# Mutating a nanobody against an MmcQ/YjbR family protein

The target was an MmcQ/YjbR family DNA-binding protein from Alphaproteobacteria.

Target sequence: MTRDEFRTLALSFAGTTQAPHFDRTAFKAKRIFATLAADGRSANLLLTPEEQEFFSAVNPAGFRRLANKWGDQGWTCATLADVDAGLMRDVLAKAWHLASPSKPVRPRRK

Starting nanobody: QVQLVESGGGLVQAGGSLRLSCAASGSLSGAIFAGWYRQAPGKQRELVAAILSAGRLFYADSVKGRFTLSRDNAKNTVYLQMNSLKPEDTAVYYCNVHGDRPYWGQGTQVTVSS

This is the structural model for those sequences.
Amino acid sequence: MTRDEFRTLALSFAGTTQAPHFDRTAFKAKRIFATLAADGRSANLLLTPEEQEFFSAVNPAGFRRLANKWGDQGWTCATLADVDAGLMRDVLAKAWHLASPSKPVRPRRK
Amino acid sequence: QVQLVESGGGLVQAGGSLRLSCAASGSLSGAIFAGWYRQAPGKQRELVAAILSAGRLFYADSVKGRFTLSRDNAKNTVYLQMNSLKPEDTAVYYCNVHGDRPYWGQGTQVTVSS
Repeated sequence: MTRDEFRTLALSFAGTTQAPHFDRTAFKAKRIFATLAADGRSANLLLTPEEQEFFSAVNPAGFRRLANKWGDQGWTCATLADVDAGLMRDVLAKAWHLASPSKPVRPRRK
Repeated sequence: QVQLVESGGGLVQAGGSLRLSCAASGSLSGAIFAGWYRQAPGKQRELVAAILSAGRLFYADSVKGRFTLSRDNAKNTVYLQMNSLKPEDTAVYYCNVHGDRPYWGQGTQVTVSS
């Protein structure tokens, strides 16, 4: 999918706003659940380690864990060109749910 | 709160068939994905088959053409039809459903004798 398709899809989830986040664009509900790279080729997604395992198994070309402590805790990098809109919607729904207001998800440190 | 009840495991000879069922006590209508993992002794668990909300199906390469995943939304049940079973399919099979949070079944043993 394209960067514009990703942006539109991320913003379709209730209560989601976008804002600059360092050199990326962040998508936030109660907390940030996705960021879009400045070049528009990749996005980072808030997932649990179990969800990271699942989506990486389903599409190993499209998803990889971040090579840092954030990735160890479930943050996952998606290559937008290798992920179709249907799959990305399922991933973003999980990320948005983790960031939703029924109970605060504690922020991860860098 | 959703409970998952697995059934259909057991002992079968190589080349045989089993059908696993995973019945949910509550609605799965909001589920993002549902499927089956397996774990053999001393090995990491692996995703075997899954169905996502848009009906997309995934199968591990080791089971393609032999296993068929299906979902009955009216019964809140996911099925795994396992044909042409091999001794290497021996494992504990776990149903996993992700809706508002992850739900896991208790696991059902599948043993394929040579």

All structures and binding changes described here are computational predictions, not measurements.

## 1. I32→D/F33→L/L52→F

The nanobody mutations I32→D/F33→L/L52→F left predicted affinity about unchanged, so the starting design remained the running best. In CDR1, D32 gave up isoleucine's contact with target K94, while L33 kept target F54 and F55 and added D90 and K94. In CDR2, F52 stayed on target F54 and traded D90 for F55, V58 and L87. The new packing may have offset what was lost.

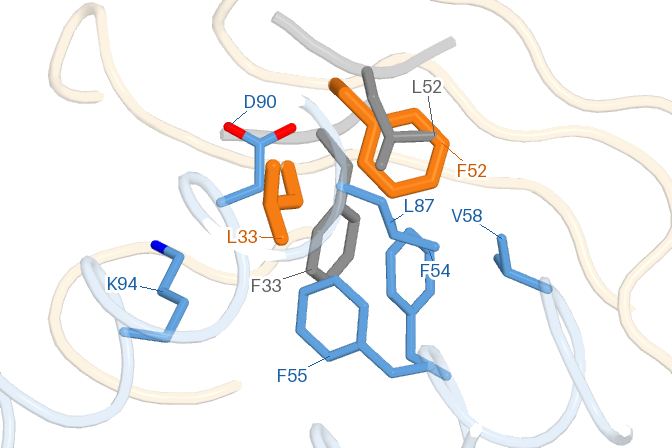
L52→F and F33→L, with old side chains in gray, new ones in orange, and target F54, F55, V58, L87, D90 and K94 in blue. Dashes in these pictures mark polar contacts in a single prediction; the text follows the consensus of the predictions, so the two can differ.

## 2. I32→L/F33→R/A54→V

I32→L/F33→R/A54→V gave a predicted loss. Binder L32 still lay against target K94, and binder position 54 in CDR2 made no lasting contact as either residue. Binder R33 kept target F54 but lost F55, and put a positive charge close to target K94. Repulsion and poorer packing there were the likeliest causes, though arginine was not tested alone.

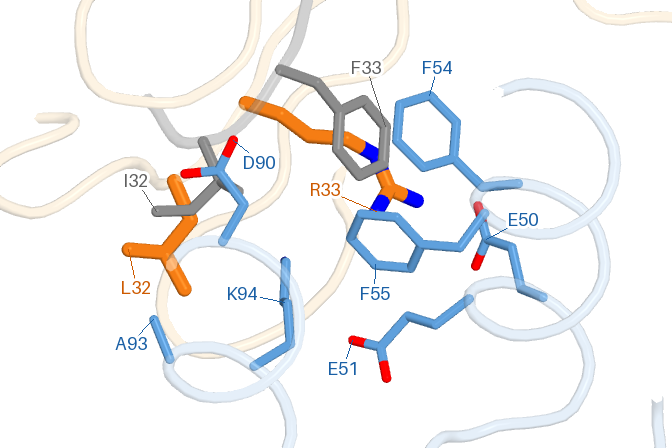
F33→R and I32→L near target F54, F55 and K94.

## 3. F58→L

F58→L, in CDR2, was expected to reduce affinity sharply. The binder's phenylalanine had rested on A57 and V58 in a target helix, and the variant could not be placed reliably on the target. Leucine is also hydrophobic, so the position probably needed the reach or broad face of a ring.

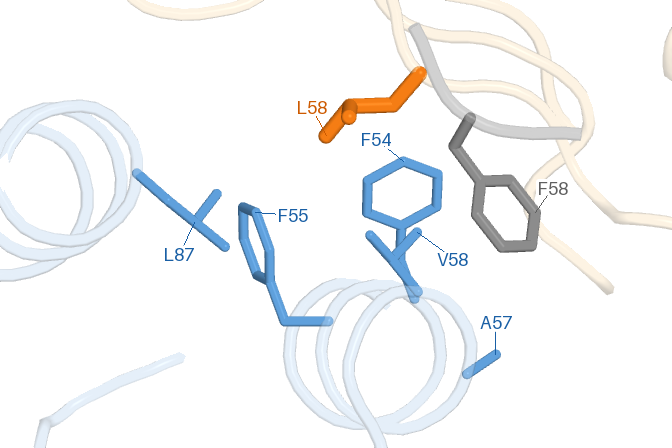
F58→L beside target F54, A57 and V58.

## 4. L52→K/R101→F

A large predicted loss followed L52→K/R101→F. Binder L52 had packed against target F54 and D90, whereas R101 in CDR3 had no regular partner. The variant's binding mode was uncertain. Lysine might in principle pair with target D90, but burying its charge beside target F54 could have cost more than that pairing offered.

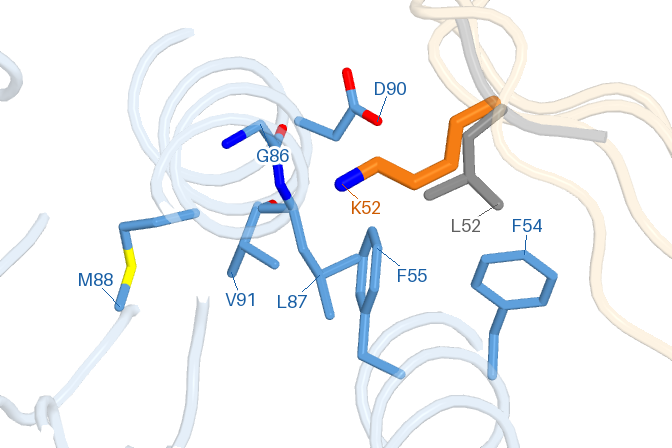
L52→K near target F54, L87 and D90, with the variant superimposed on the earlier design's pose.

## 5. F33→Y/S53→Y/R56→F

F33→Y/S53→Y/R56→F produced a large predicted loss. In the running best, F33 sat on target F54 and F55, while CDR2 residues S53 and R56 made a hydrogen bond to target D90 and a salt bridge to target D84, respectively. No dependable complex emerged for the variant. Phenylalanine cannot form that salt bridge, and tyrosine may have been too bulky to replace serine.

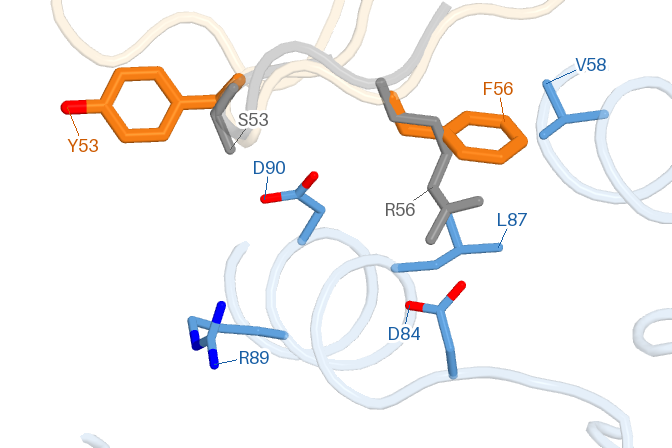
R56→F and S53→Y near target D84, L87 and D90.

## 6. L52→S

On its own, L52→S was expected to reduce affinity greatly. The binder's leucine had covered target F54 and touched D90, and with serine the nanobody had no convincing placement. This single mutation showed that position 52 mattered, presumably because a small polar side chain could not supply the same nonpolar packing.

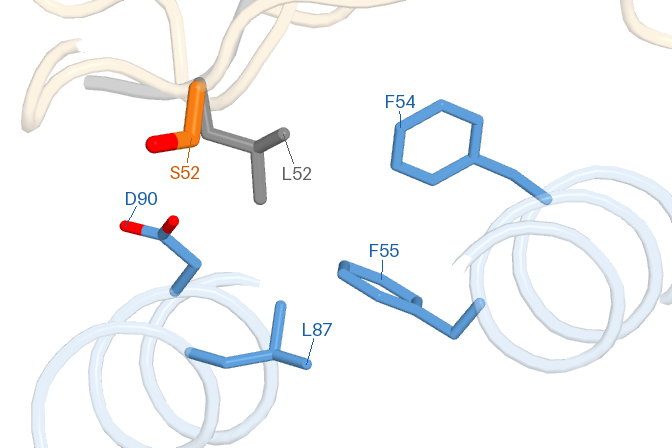
L52→S with target F54, F55, L87 and D90.

## 7. H98→F

H98→F, in CDR3, brought a predicted gain and became the running best. Phenylalanine preserved histidine's contacts with target E50 and E51 and also reached target F54. Binder F33 picked up target K94 as well. The larger, less polar ring probably helped by covering more of the target's aromatic side chain.

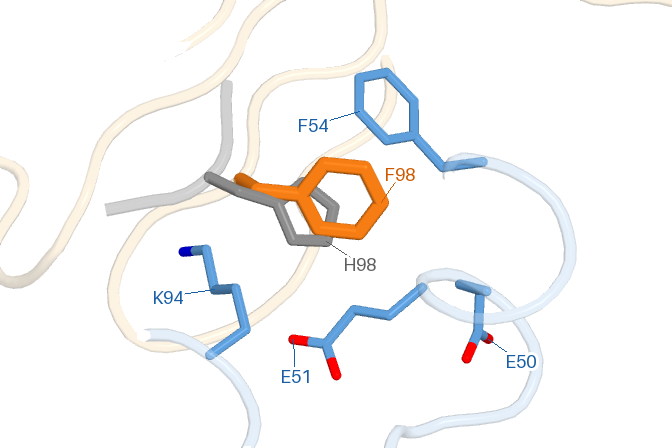
H98→F beside target E50, E51, F54 and K94.

## 8. F33→Q/L52→R/R56→S

With F33→Q/L52→R/R56→S, the predicted loss was large. Binder F33 and L52 had both pressed against target F54, and binder R56 had paired with target D84. The variant's geometry was too uncertain to read. Making the hydrophobic pair polar while removing a salt bridge plausibly undermined the interface, but the effects could not be separated.

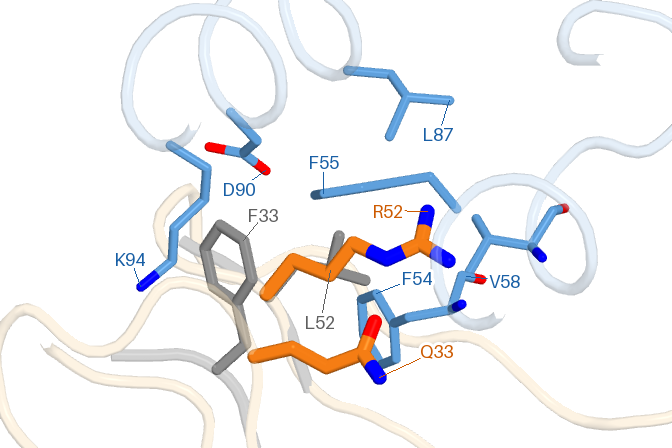
L52→R and F33→Q near target F54, F55 and D90, with the variant overlaid on the earlier design's pose.

## 9. F33→I/F98→P

F33→I/F98→P was expected to enhance affinity, and both mutations were carried forward. Binder I33 retained target F54 and D90 but let go of F55 and K94. Binder P98 kept target E51 and F54, lost E50, and made a backbone hydrogen bond to target K94, which binder G99 stopped making.

Target D90 also gained a backbone hydrogen bond from binder S53 and a salt bridge with binder R56. The smaller side chains may have let the loops settle into better polar contacts, though neither mutation could be credited alone.

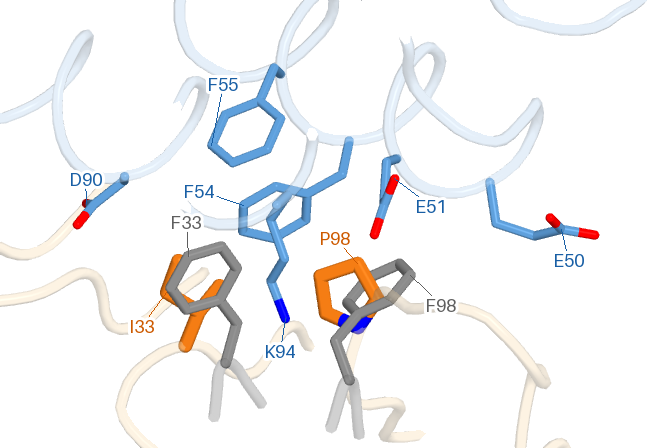
F98→P and F33→I among target E51, F54, D90 and K94.

## 10. G99→L

G99→L led to a predicted loss. In the running best, this CDR3 glycine hydrogen-bonded through its backbone to target T48. Leucine leaned on target K94 instead, and binder P98 came away from target E51. Glycine's flexibility may have permitted a loop shape that a larger residue disfavored.

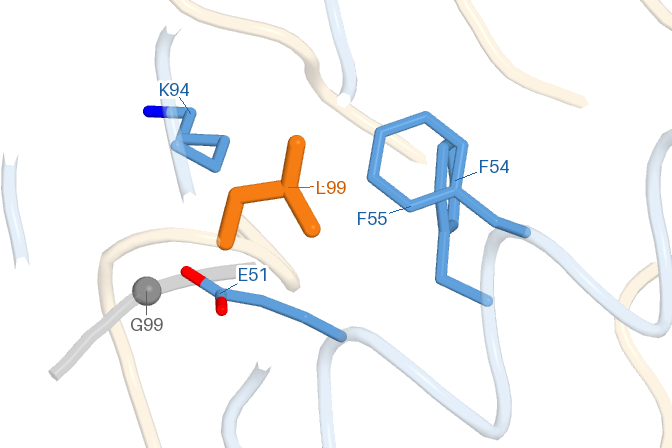
G99→L near target E51, F54 and K94.

## 11. L52→I/R56→Q/F58→M

The CDR2 variant L52→I/R56→Q/F58→M was expected to reduce affinity. Binder I52 held target V58 but exchanged F54 for L87. Binder Q56 only grazed target D84 and L87, where arginine had formed salt bridges with D84 and D90. Since binder M58 still met target A57 and V58, the missing charge pairs and the shift off target F54 were the most visible explanations, although losing the ring at 58 may also have mattered.

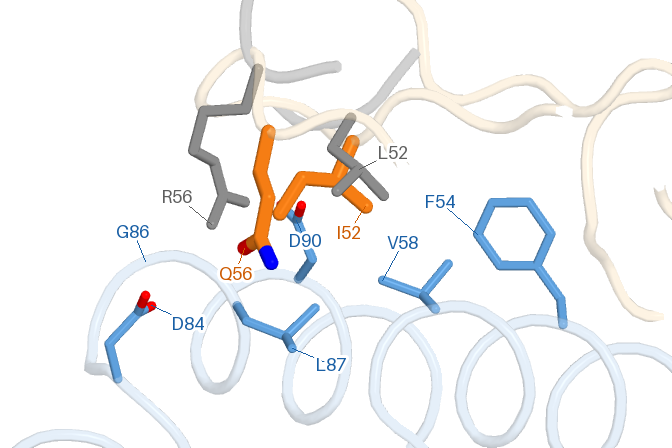
L52→I and R56→Q with target F54, D84, L87 and D90.

## 12. G99→R/P102→N

In CDR3, G99→R/P102→N resulted in a predicted loss. Binder R99 lacked glycine's backbone bond to target T48 and only brushed target E51 and K94, forming no salt bridge. Binder N102 made fuller contact with target E50 than proline had, apparently too little to compensate.

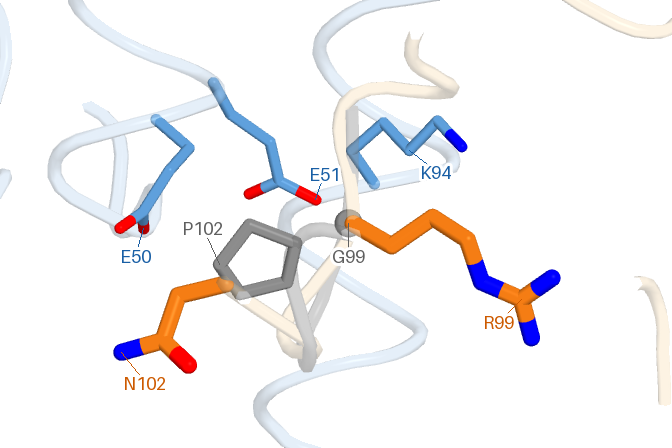
G99→R and P102→N near target E50, E51 and K94.

## 13. I33→R/L52→W

I33→R/L52→W was expected to reduce affinity severely. Binder I33 had contacted target F54 and D90, and binder L52 had contacted target F54 and V58. The variant gave no trustworthy bound arrangement. Arginine may again have been repelled by target K94, and tryptophan may have crowded the site.

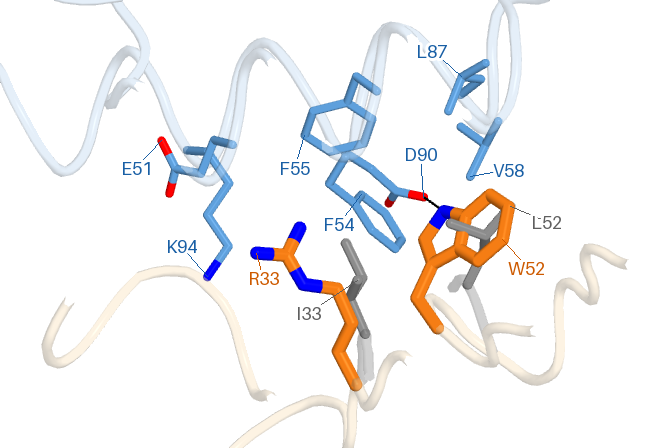
L52→W and I33→R around target F54, V58, D90 and K94.

## 14. G35→N

The CDR1 mutation G35→N caused a large predicted loss. Asparagine pressed on target F54, which glycine had scarcely reached. However, binder I33 lost target F54 and D90, and binder P98 lost target E51. The added side chain seemed to fill space that the target's ring needed, displacing more useful contacts.

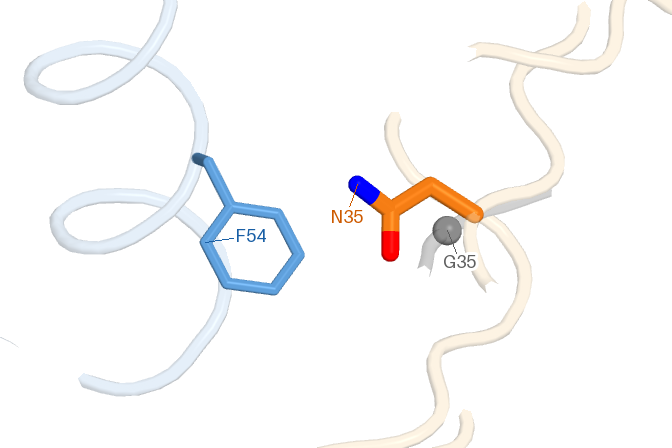
G35→N next to target F54.

## 15. I33→F/S53→P

For I33→F/S53→P, the result was a large predicted loss. Binder F33 kept target F54 and swapped D90 for F55 and K94. Binder P53 touched target D90 without serine's hydrogen bonds, and binder R56 lost its salt bridge to that aspartate. Phenylalanine at 33 had been tolerated earlier, so suspicion fell on proline, which has neither a hydroxyl nor a backbone NH to donate.

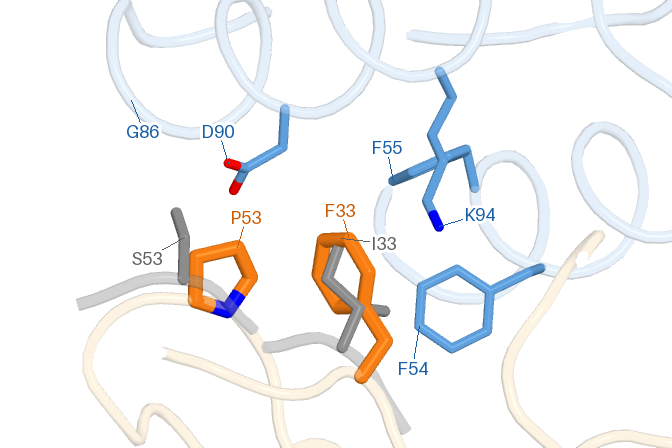
I33→F and S53→P with target F54, F55, D90 and K94.

## 16. I33→L/A34→I/F58→W

I33→L/A34→I/F58→W gave a predicted gain and became the running best. Binder L33 added target F55 and K94 to the existing F54 and D90 contacts, while its CDR1 neighbor I34 came just within reach of target F54. Binder W58 stayed on target A57 and V58 and hydrogen-bonded to the V58 backbone, something phenylalanine's ring cannot do. Together, these changes apparently outweighed binder R56 losing target G86 and its D90 salt bridge.

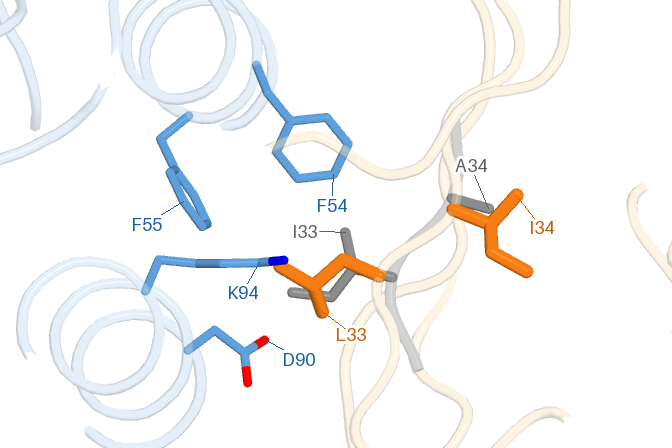
I33→L and A34→I near target F54, F55, D90 and K94.

## 17. S53→T/W58→K

S53→T/W58→K was expected to reduce affinity. Binder T53 preserved serine's hydrogen bonding to target D90. Binder K58 still touched target V58 but lost A57 and the bond to the V58 backbone. That pointed to the replacement of a broad ring with a flexible, charged chain as the likelier cause.

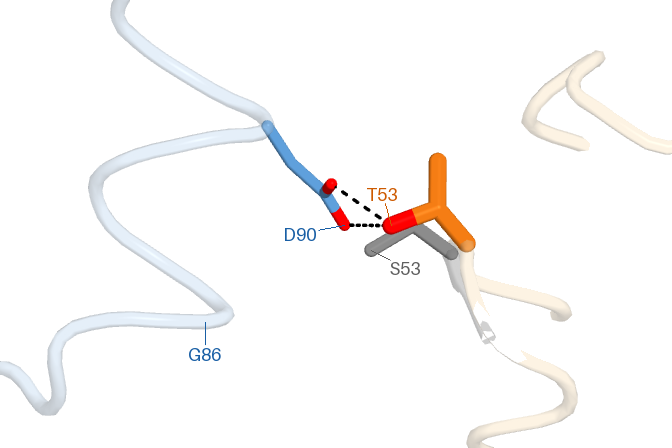
S53→T beside target G86 and D90.

## 18. P98→F/D100→E/R101→G

The CDR3 mutations P98→F/D100→E/R101→G yielded a predicted loss. Binder F98 made the same contacts as proline. Binder E100 left target L98 for glancing contacts with target H97, P104 and V105, and binder G101 only skimmed V105. Binder G99 also lost its bond to target T48, suggesting that the loop had shifted unfavorably.

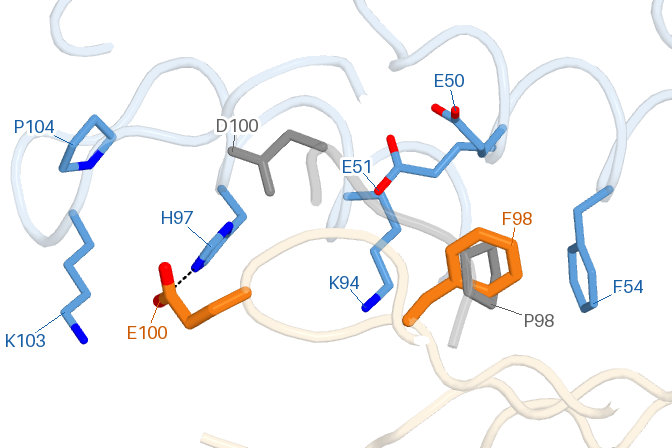
P98→F and D100→E near target E51, F54, K94, H97 and P104.

## The final design and what the predictions favor

The best design was variant 16, a large predicted gain over the start. It carried F33→L/A34→I/F58→W/H98→P.

Final sequence: QVQLVESGGGLVQAGGSLRLSCAASGSLSGAILIGWYRQAPGKQRELVAAILSAGRLWYADSVKGRFTLSRDNAKNTVYLQMNSLKPEDTAVYYCNVPGDRPYWGQGTQVTVSS

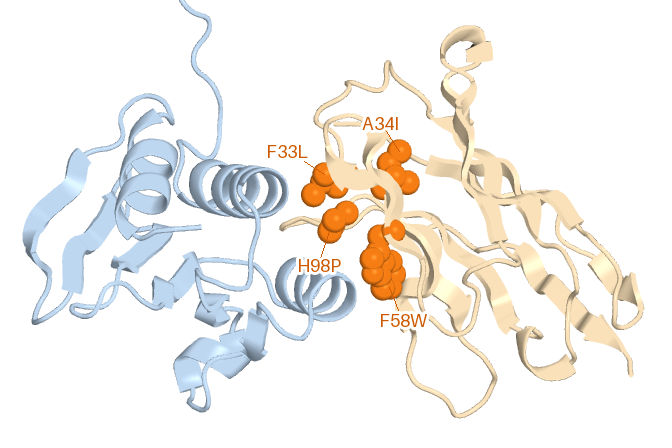
The final complex, with the target in pale blue, the binder in pale orange and side chains that differ from the start as orange spheres.

The predictions favor a binder that surrounds target F54 with nonpolar side chains, here L33, L47, A50, L52 and P98, while glycine at binder position 35 leaves room. At binder position 58 they favor an aromatic ring over target A57 and V58, with tryptophan also offering a hydrogen bond.

Around that core, the favored design has a small hydroxyl residue at 53 for target D90, arginine at 56 for target D84, and glycine at 99 for a backbone bond to target T48. Framework R45 paired with target E53, although it was never varied.

The changes to avoid, on these predictions, are serine at binder position 52, asparagine at 35, removal of the ring at 58 and bulky residues at 99. Charged residues at 33 or 52, proline or tyrosine at 53, and loss of arginine at 56 also look unfavorable, but those were only tested alongside other mutations.